# Mutating a minibinder against an RNase III domain-containing protein

The target was an RNase III domain-containing protein from a Candidatus Bathyarchaeota archaeon.

Target sequence: MTLLAEVGLSGYFKFLHKYSRIEEVLSDKDLASLGDAYINFAYSLALSKSSGKPAGRKLNNSILSLASRKSGIRRMLSHRVNKHEQANAAEALIVYGWLSGIISIKETVDILACEGDLADNISILLKVILERIKGHANFNLNSLHGIP

Starting binder: GSSFSDFFSFFFGRALRKLLEKLLKLAKDNGDNDDFEEALAEAAAAAEDLSREARDDDDGDDDREFGDDFFDAVADFFDFLVRFLIARRRS

Backbone model:
Amino acid sequence: MTLLAEVGLSGYFKFLHKYSRIEEVLSDKDLASLGDAYINFAYSLALSKSSGKPAGRKLNNSILSLASRKSGIRRMLSHRVNKHEQANAAEALIVYGWLSGIISIKETVDILACEGDLADNISILLKVILERIKGHANFNLNSLHGIP
Amino acid sequence: GSSFSDFFSFFFGRALRKLLEKLLKLAKDNGDNDDFEEALAEAAAAAEDLSREARDDDDGDDDREFGDDFFDAVADFFDFLVRFLIARRRS
């Protein structure tokens, strides 16, 4: 059974159906590489929105790894993964949420644009995605009876 | 003060393009489809059209400043366009 069932929300990209467990998403380096581009785009848009001025900026791995720890996604990873692997996991999960239809760019930008500590805001983003993945999985299990 | 043209040149010509190019590579590496480049070009063109429409808004407020509502609309439009155009390649 895939992490996303082939019902509604998962229809955008075939490659998303290869993931059977969240750990596979969190450890996929190719997905994390895409996630790096995605989160930097979303963060740059958040900074631009907050300042009213064009801004381009990259998130560093230290902030991403800290957000991973704060979000609790480390419990889905071995505690022995290094900071780089923790940052990759955050990037992979964030872009997975976007591509799977769980969270929009607008919601991602709104969370990243919140005042306060950036690592806390990224941690909130990760938690929102995880919560929706769990709800989506439960929904898809229940909808098996409704497949025509 | 901001340069609106510089804002979209950055997002369109660099950040968004890089994102979509990586998405194309990942999709191709997983055998998804070869028409993704057309979807990318359409998304890029739509983003430019949105930028022009925002600057050329004739509905009567030449002194209009662009705030949160504009950037929200940009994000919503890009999100919808990228998902819609890319998802159509399944058909």

All structures and binding outcomes here were computed, and none was measured in an assay.

## L19R, N30T, D79N

These mutations probably left the binder holding the target far less tightly than the starting baseline, which was kept. Binder Leu19 had lain against target Ala37, Tyr38, Phe41 and Trp98, a nonpolar patch plausibly hostile to arginine's charge. The variant could not be placed reliably.

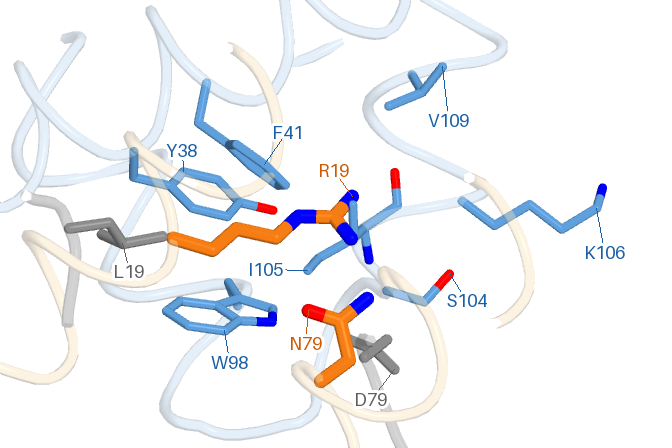
L19R and D79N overlaid on the baseline pose near target Tyr38, Phe41, Trp98 and Ile105, with old side chains gray, new ones orange and target residues blue. These views use one predicted model apiece and draw its polar contacts as dashes; the text goes by what most predictions agree on, which may be fewer bonds.

## L19Y, A27L, D79N

The predicted interface became much weaker, and the variant was dropped. Its pose was uncertain, but tyrosine may have buried an unpaired hydroxyl. The repeated D79N was also suspect, since binder Asp79 had hydrogen-bonded to target Trp98 and the Ile105 backbone.

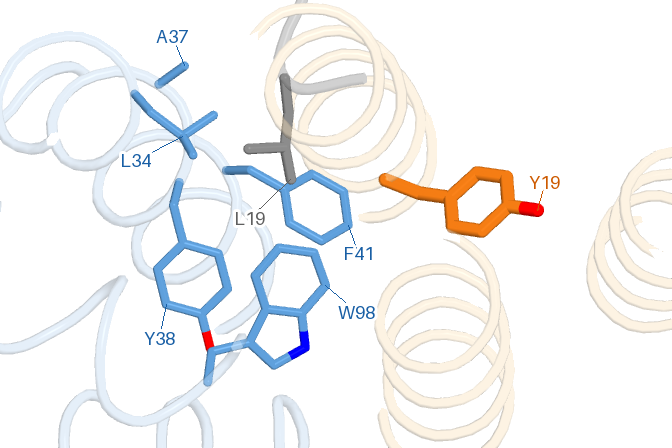
L19Y overlaid on the baseline pose near target Tyr38, Phe41 and Trp98.

## S2W, A75D, R89V, R90S

The model suggested lower affinity, so the baseline stood. Of these binder residues, only Ala75 had made firm contact, with target Ile105 and Lys106. No dependable pose emerged, though a carboxylate beside isoleucine could have been costly.

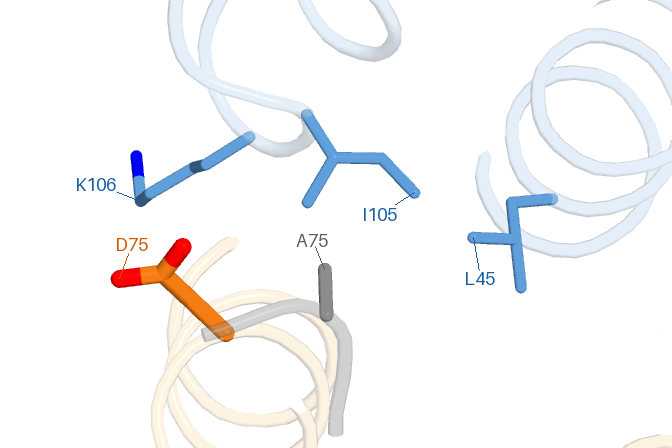
A75D beside target Leu45, Ile105 and Lys106.

## L19Q, K22E, F71V

This set likely made a much looser binder and was discarded. Binder Lys22 had hydrogen-bonded to target Ser33, including its backbone, and glutamate could not act as a donor. Glutamine also brought polarity to position 19. With the pose unresolved, both explanations remained inferences.

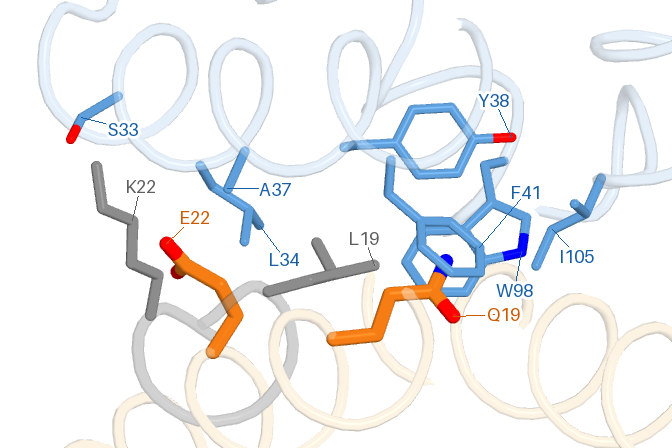
L19Q and K22E overlaid on the baseline pose near target Ser33, Leu34 and Tyr38.

## F7Y, F10I, A75H

Predicted binding was reduced, and the baseline remained. Binder Phe7 had rested on target Ser48 and Pro54, while Phe10 had no lasting partner. Added polarity at position 7 or 75 may have hurt, but the placement was too uncertain to tell.

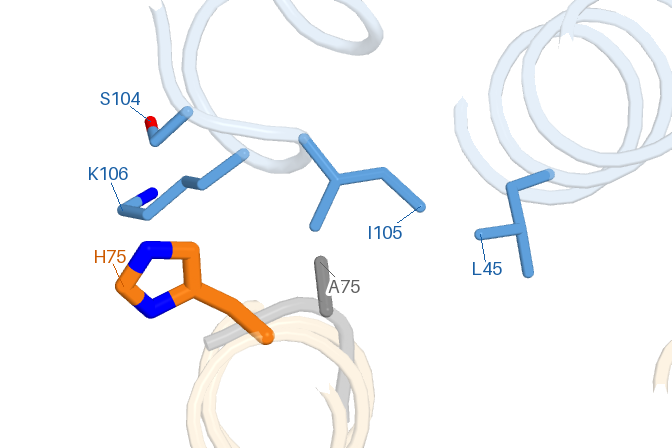
A75H beside target Leu45, Ile105 and Lys106.

## N30W, D32P, D76Y

The computed outcome was a large loss, and the variant was set aside. Binder Asn30 and Asp32 had touched target Phe15 and Lys14, respectively. No trustworthy pose followed; a bulky indole or a rigid proline could have distorted this end of the first helix.

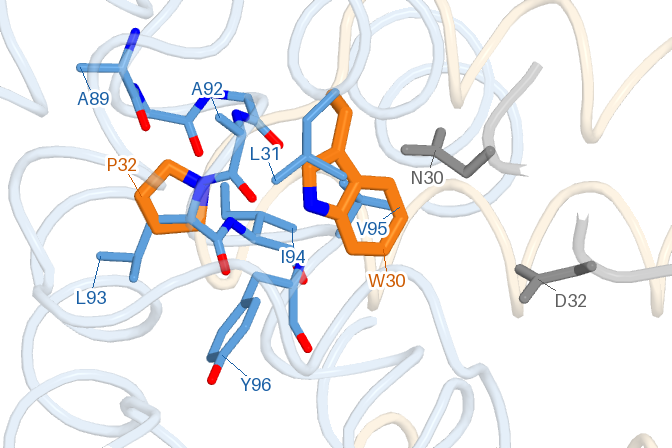
N30W and D32P overlaid on the baseline pose, with target Leu31 and Ala89 through Tyr96.

## N30R, D32E, A75I

These mutations probably tightened binding, and the variant became the baseline. Binder Arg30 kept the contact with target Phe15 and added salt bridges to target Asp28 and Asp30. The longer binder Glu32 reached target Phe13 and hydrogen-bonded to the backbone of Lys14 and Phe15. Binder Ile75 lay against target Lys106. The new polar pairings offered a likely explanation, although no mutation was tested alone.

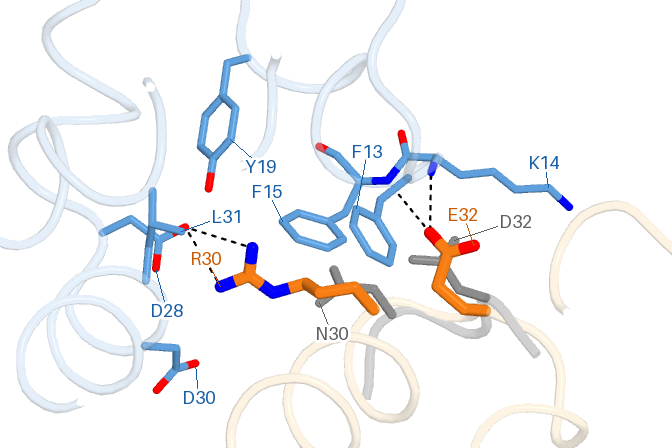
D32E and N30R near target Lys14, Phe15, Asp28 and Asp30.

## L26N, F66L, R90F

The modelled interface grew much weaker, and the mutations were dropped. Binder Leu26 had nestled among target Phe15, Asp30, Leu31 and Leu34, a mostly greasy site that asparagine would presumably fill poorly. Binder Phe66 and Arg90 had met target Pro54 and Tyr12, respectively. The new pose was indeterminate.

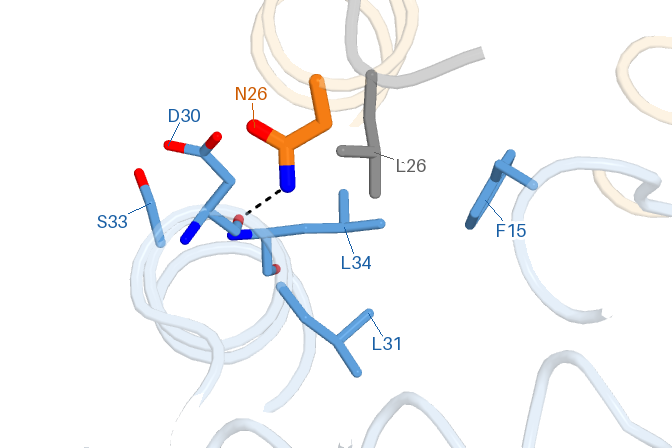
L26N near target Phe15, Leu31 and Leu34.

## F4S, R64E, L81V, V82F

The model left affinity about where it was, so the baseline stayed. Binder Phe82 added target Leu9 to valine's existing contact with target Trp98, while binder Ser4 lost touch with target Pro54. The two effects may have cancelled.

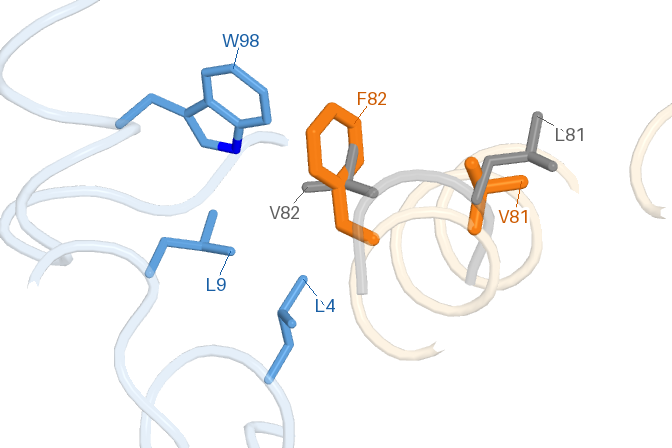
V82F and L81V with target Leu4, Leu9 and Trp98.

## L26V, R30W, D79L

These mutations likely loosened binding greatly and were not kept. Tryptophan could not reproduce binder Arg30's salt bridges to target Asp28 and Asp30, and valine shortened a well-packed side chain. Either might have mattered, but no reliable pose was found.

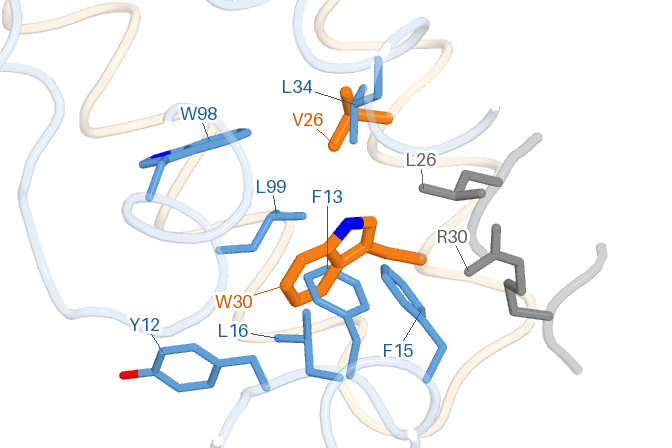
R30W and L26V overlaid on the baseline pose near target Phe13, Phe15 and Leu34.

## A15L, F36L, L85I, R89A

Predicted binding improved, giving a new baseline. Binder Leu15 stayed on target Phe41, and binder Leu36 touched target Tyr12 as well as Phe13. R89A removed a positive charge close to target Lys14 while preserving contact with Tyr12. Less repulsion and better packing may both have helped.

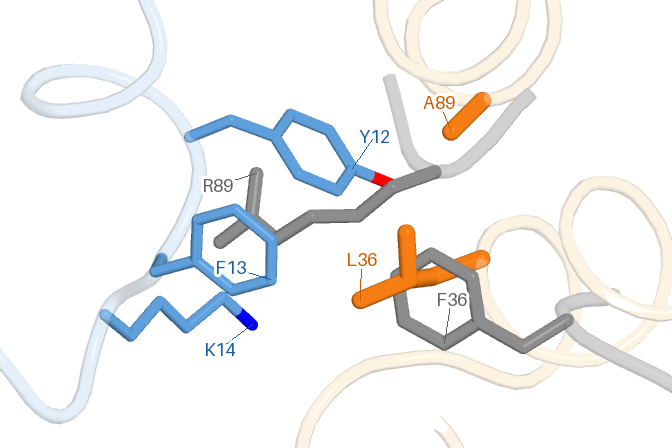
R89A and F36L beside target Tyr12, Phe13 and Lys14.

## F11L, L19F, I86R

The computed outcome was an improvement, and these mutations were carried forward. Binder Phe19 spanned target Leu34, Ala37, Tyr38 and Trp98, where the baseline's leucine had reached only Ala37 and Tyr38. A ring without polar atoms seemed to suit this patch. Binder Arg86 added a hydrogen bond to the target Val7 backbone, while binder Leu11 retained target Leu45 but gave up Phe41 and Ser44.

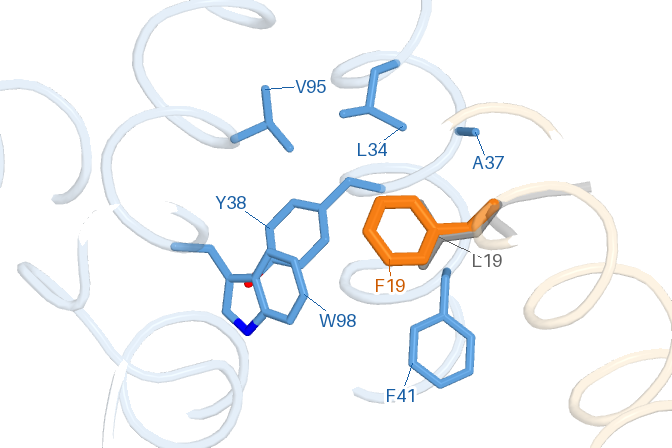
L19F among target Leu34, Ala37, Tyr38 and Trp98.

## L23A, L36A, R90T

This variant probably bound far less tightly and was discarded. Binder Ala23 lost target Phe13 and only grazed Leu34, while binder Ala36 lost target Tyr12 and Phe13. The pose shifted, suggesting that the leucines had anchored the binder around Phe13.

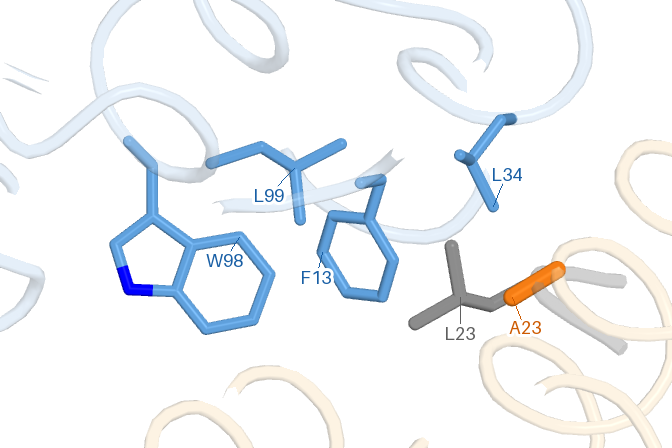
L23A near target Phe13 and Leu34.

## D63E, V74T, R86K

The predicted interface became stronger, and the variant took over as baseline. Binder Lys86 hydrogen-bonded to the backbone of target Glu6 and Gly8 instead of Val7, still lying along Leu9 and Tyr12. Binder Thr74 touched target Phe41 in addition to Leu45, while binder Glu63 made no lasting contact. Credit could not be apportioned.

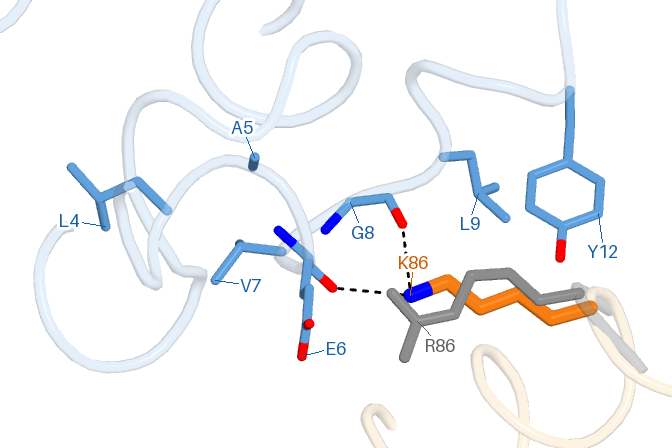
R86K beside target Glu6, Val7, Gly8, Leu9 and Tyr12.

## F4E, F19H, F71N, K86S

The model suggested much lower affinity, and the baseline held. Polar groups replaced binder phenylalanines that had covered target Pro54, the Tyr38 patch and Leu45, and serine was probably too short for Lys86's hydrogen bonds. The pose was too doubtful to separate these effects.

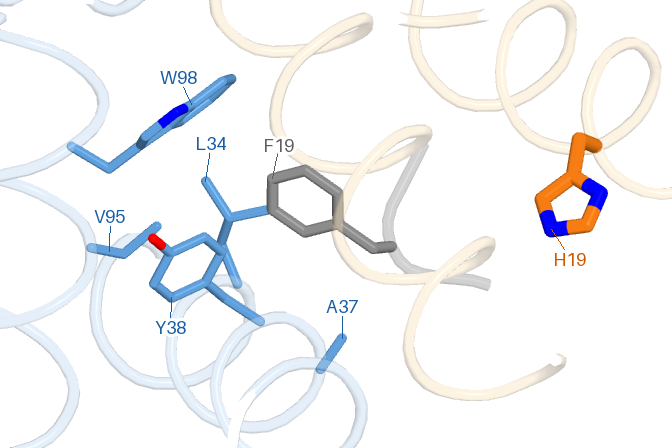
F19H overlaid on the baseline pose near target Leu34, Tyr38 and Trp98.

## S51I, E65T, K86R

These mutations likely made a far looser binder and were dropped. Binder Arg86 gained a salt bridge to target Glu6 but lacked the backbone bond to Gly8; neither other site engaged the target. Arginine had been tolerated here earlier, and the contacts did not explain so large a loss.

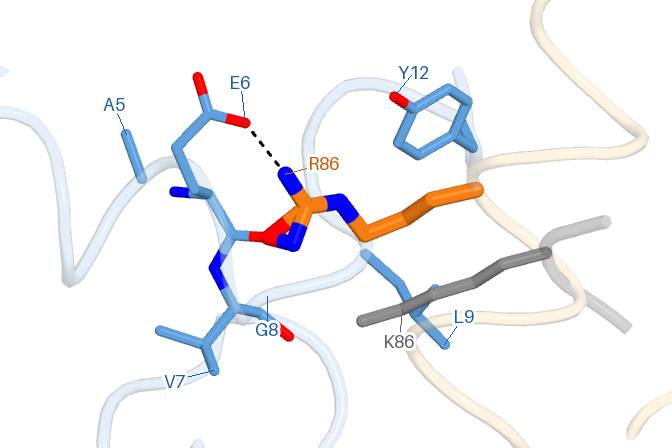
K86R beside target Glu6, Gly8, Leu9 and Tyr12.

## D29K, V82M, R90D

Predicted binding fell, leaving the baseline in place. Binder Lys29 formed a salt bridge with target Asp30, but binder Met82 lost target Leu9, and binder Asp90 lacked arginine's hydrogen bond to target Tyr12. These losses may have outweighed the new charge pair.

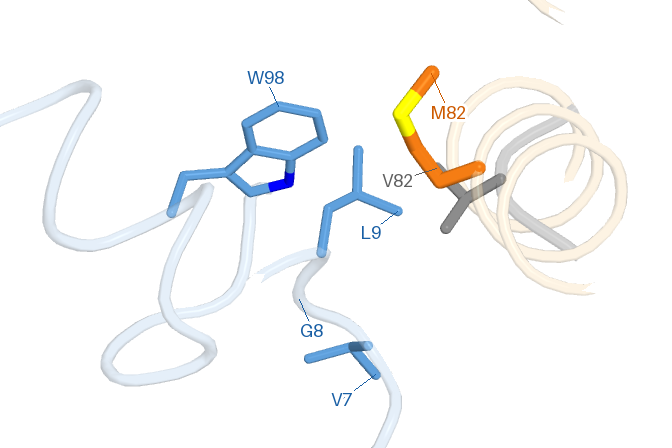
V82M near target Leu9 and Trp98.

## K22E, F71Q, F78H

The computed outcome was a severe loss, and the variant was not kept. Binder Phe71 had covered target Leu45, Ser48 and Lys49, and binder Phe78 had covered target Phe41, Trp98 and Ile105. No credible pose emerged, but polar replacements plausibly spoiled this packing, while K22E again removed the donor to target Ser33.

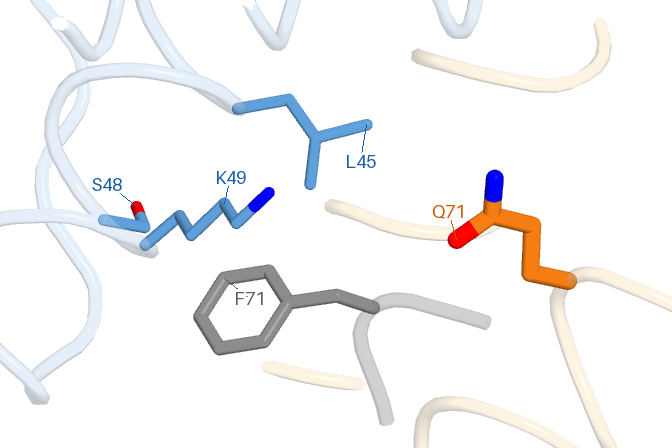
F71Q overlaid on the baseline pose near target Leu45, Ser48 and Lys49.

## What the target wants from a binder

The best design was the baseline established by D63E, V74T and R86K. It was predicted to bind far better than the start, with a confidently modelled interface.

Final binder: GSSFSDFFSFLFGRLLRKFLEKLLKLAKDRGENDDLEEALAEAAAAAEDLSREARDDDDGDDEREFGDDFFDATIDFFDFLVRFIKARARS

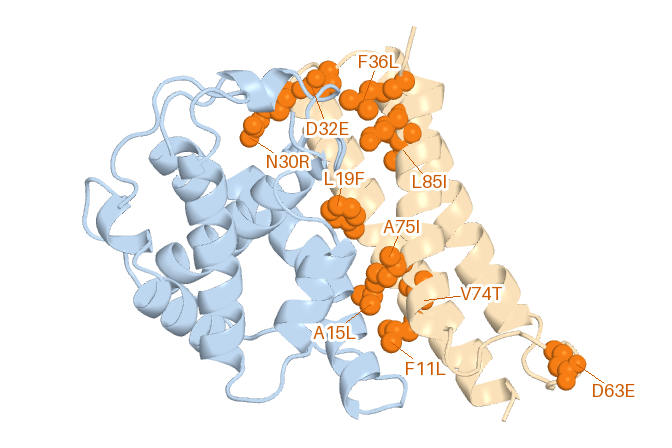
The final complex, with the target pale blue, the binder pale orange and side chains differing from the start as orange spheres.

The predictions favored a broad nonpolar core: binder Phe19 against target Tyr38 and Trp98, Phe78 against target Phe41 and Trp98, and Phe71 against target Leu45. They also favored leucines at binder positions 23, 26 and 36, covering target Tyr12, Phe13, Phe15 and Leu34.

Around that core, they favored long polar side chains with specific partners: binder Lys22 at target Ser33, Arg30 at target Asp28 and Asp30, Glu32 at the target backbone of Lys14 and Phe15, and Lys86 at that of Glu6 and Gly8.

They disfavored polar groups at binder positions 19, 26, 71 and 78, shortened leucines, charge reversal at 22 and tryptophan at 30. An added salt bridge did not guarantee a predicted gain. Because mutations always came in groups, each single-position preference remained an inference.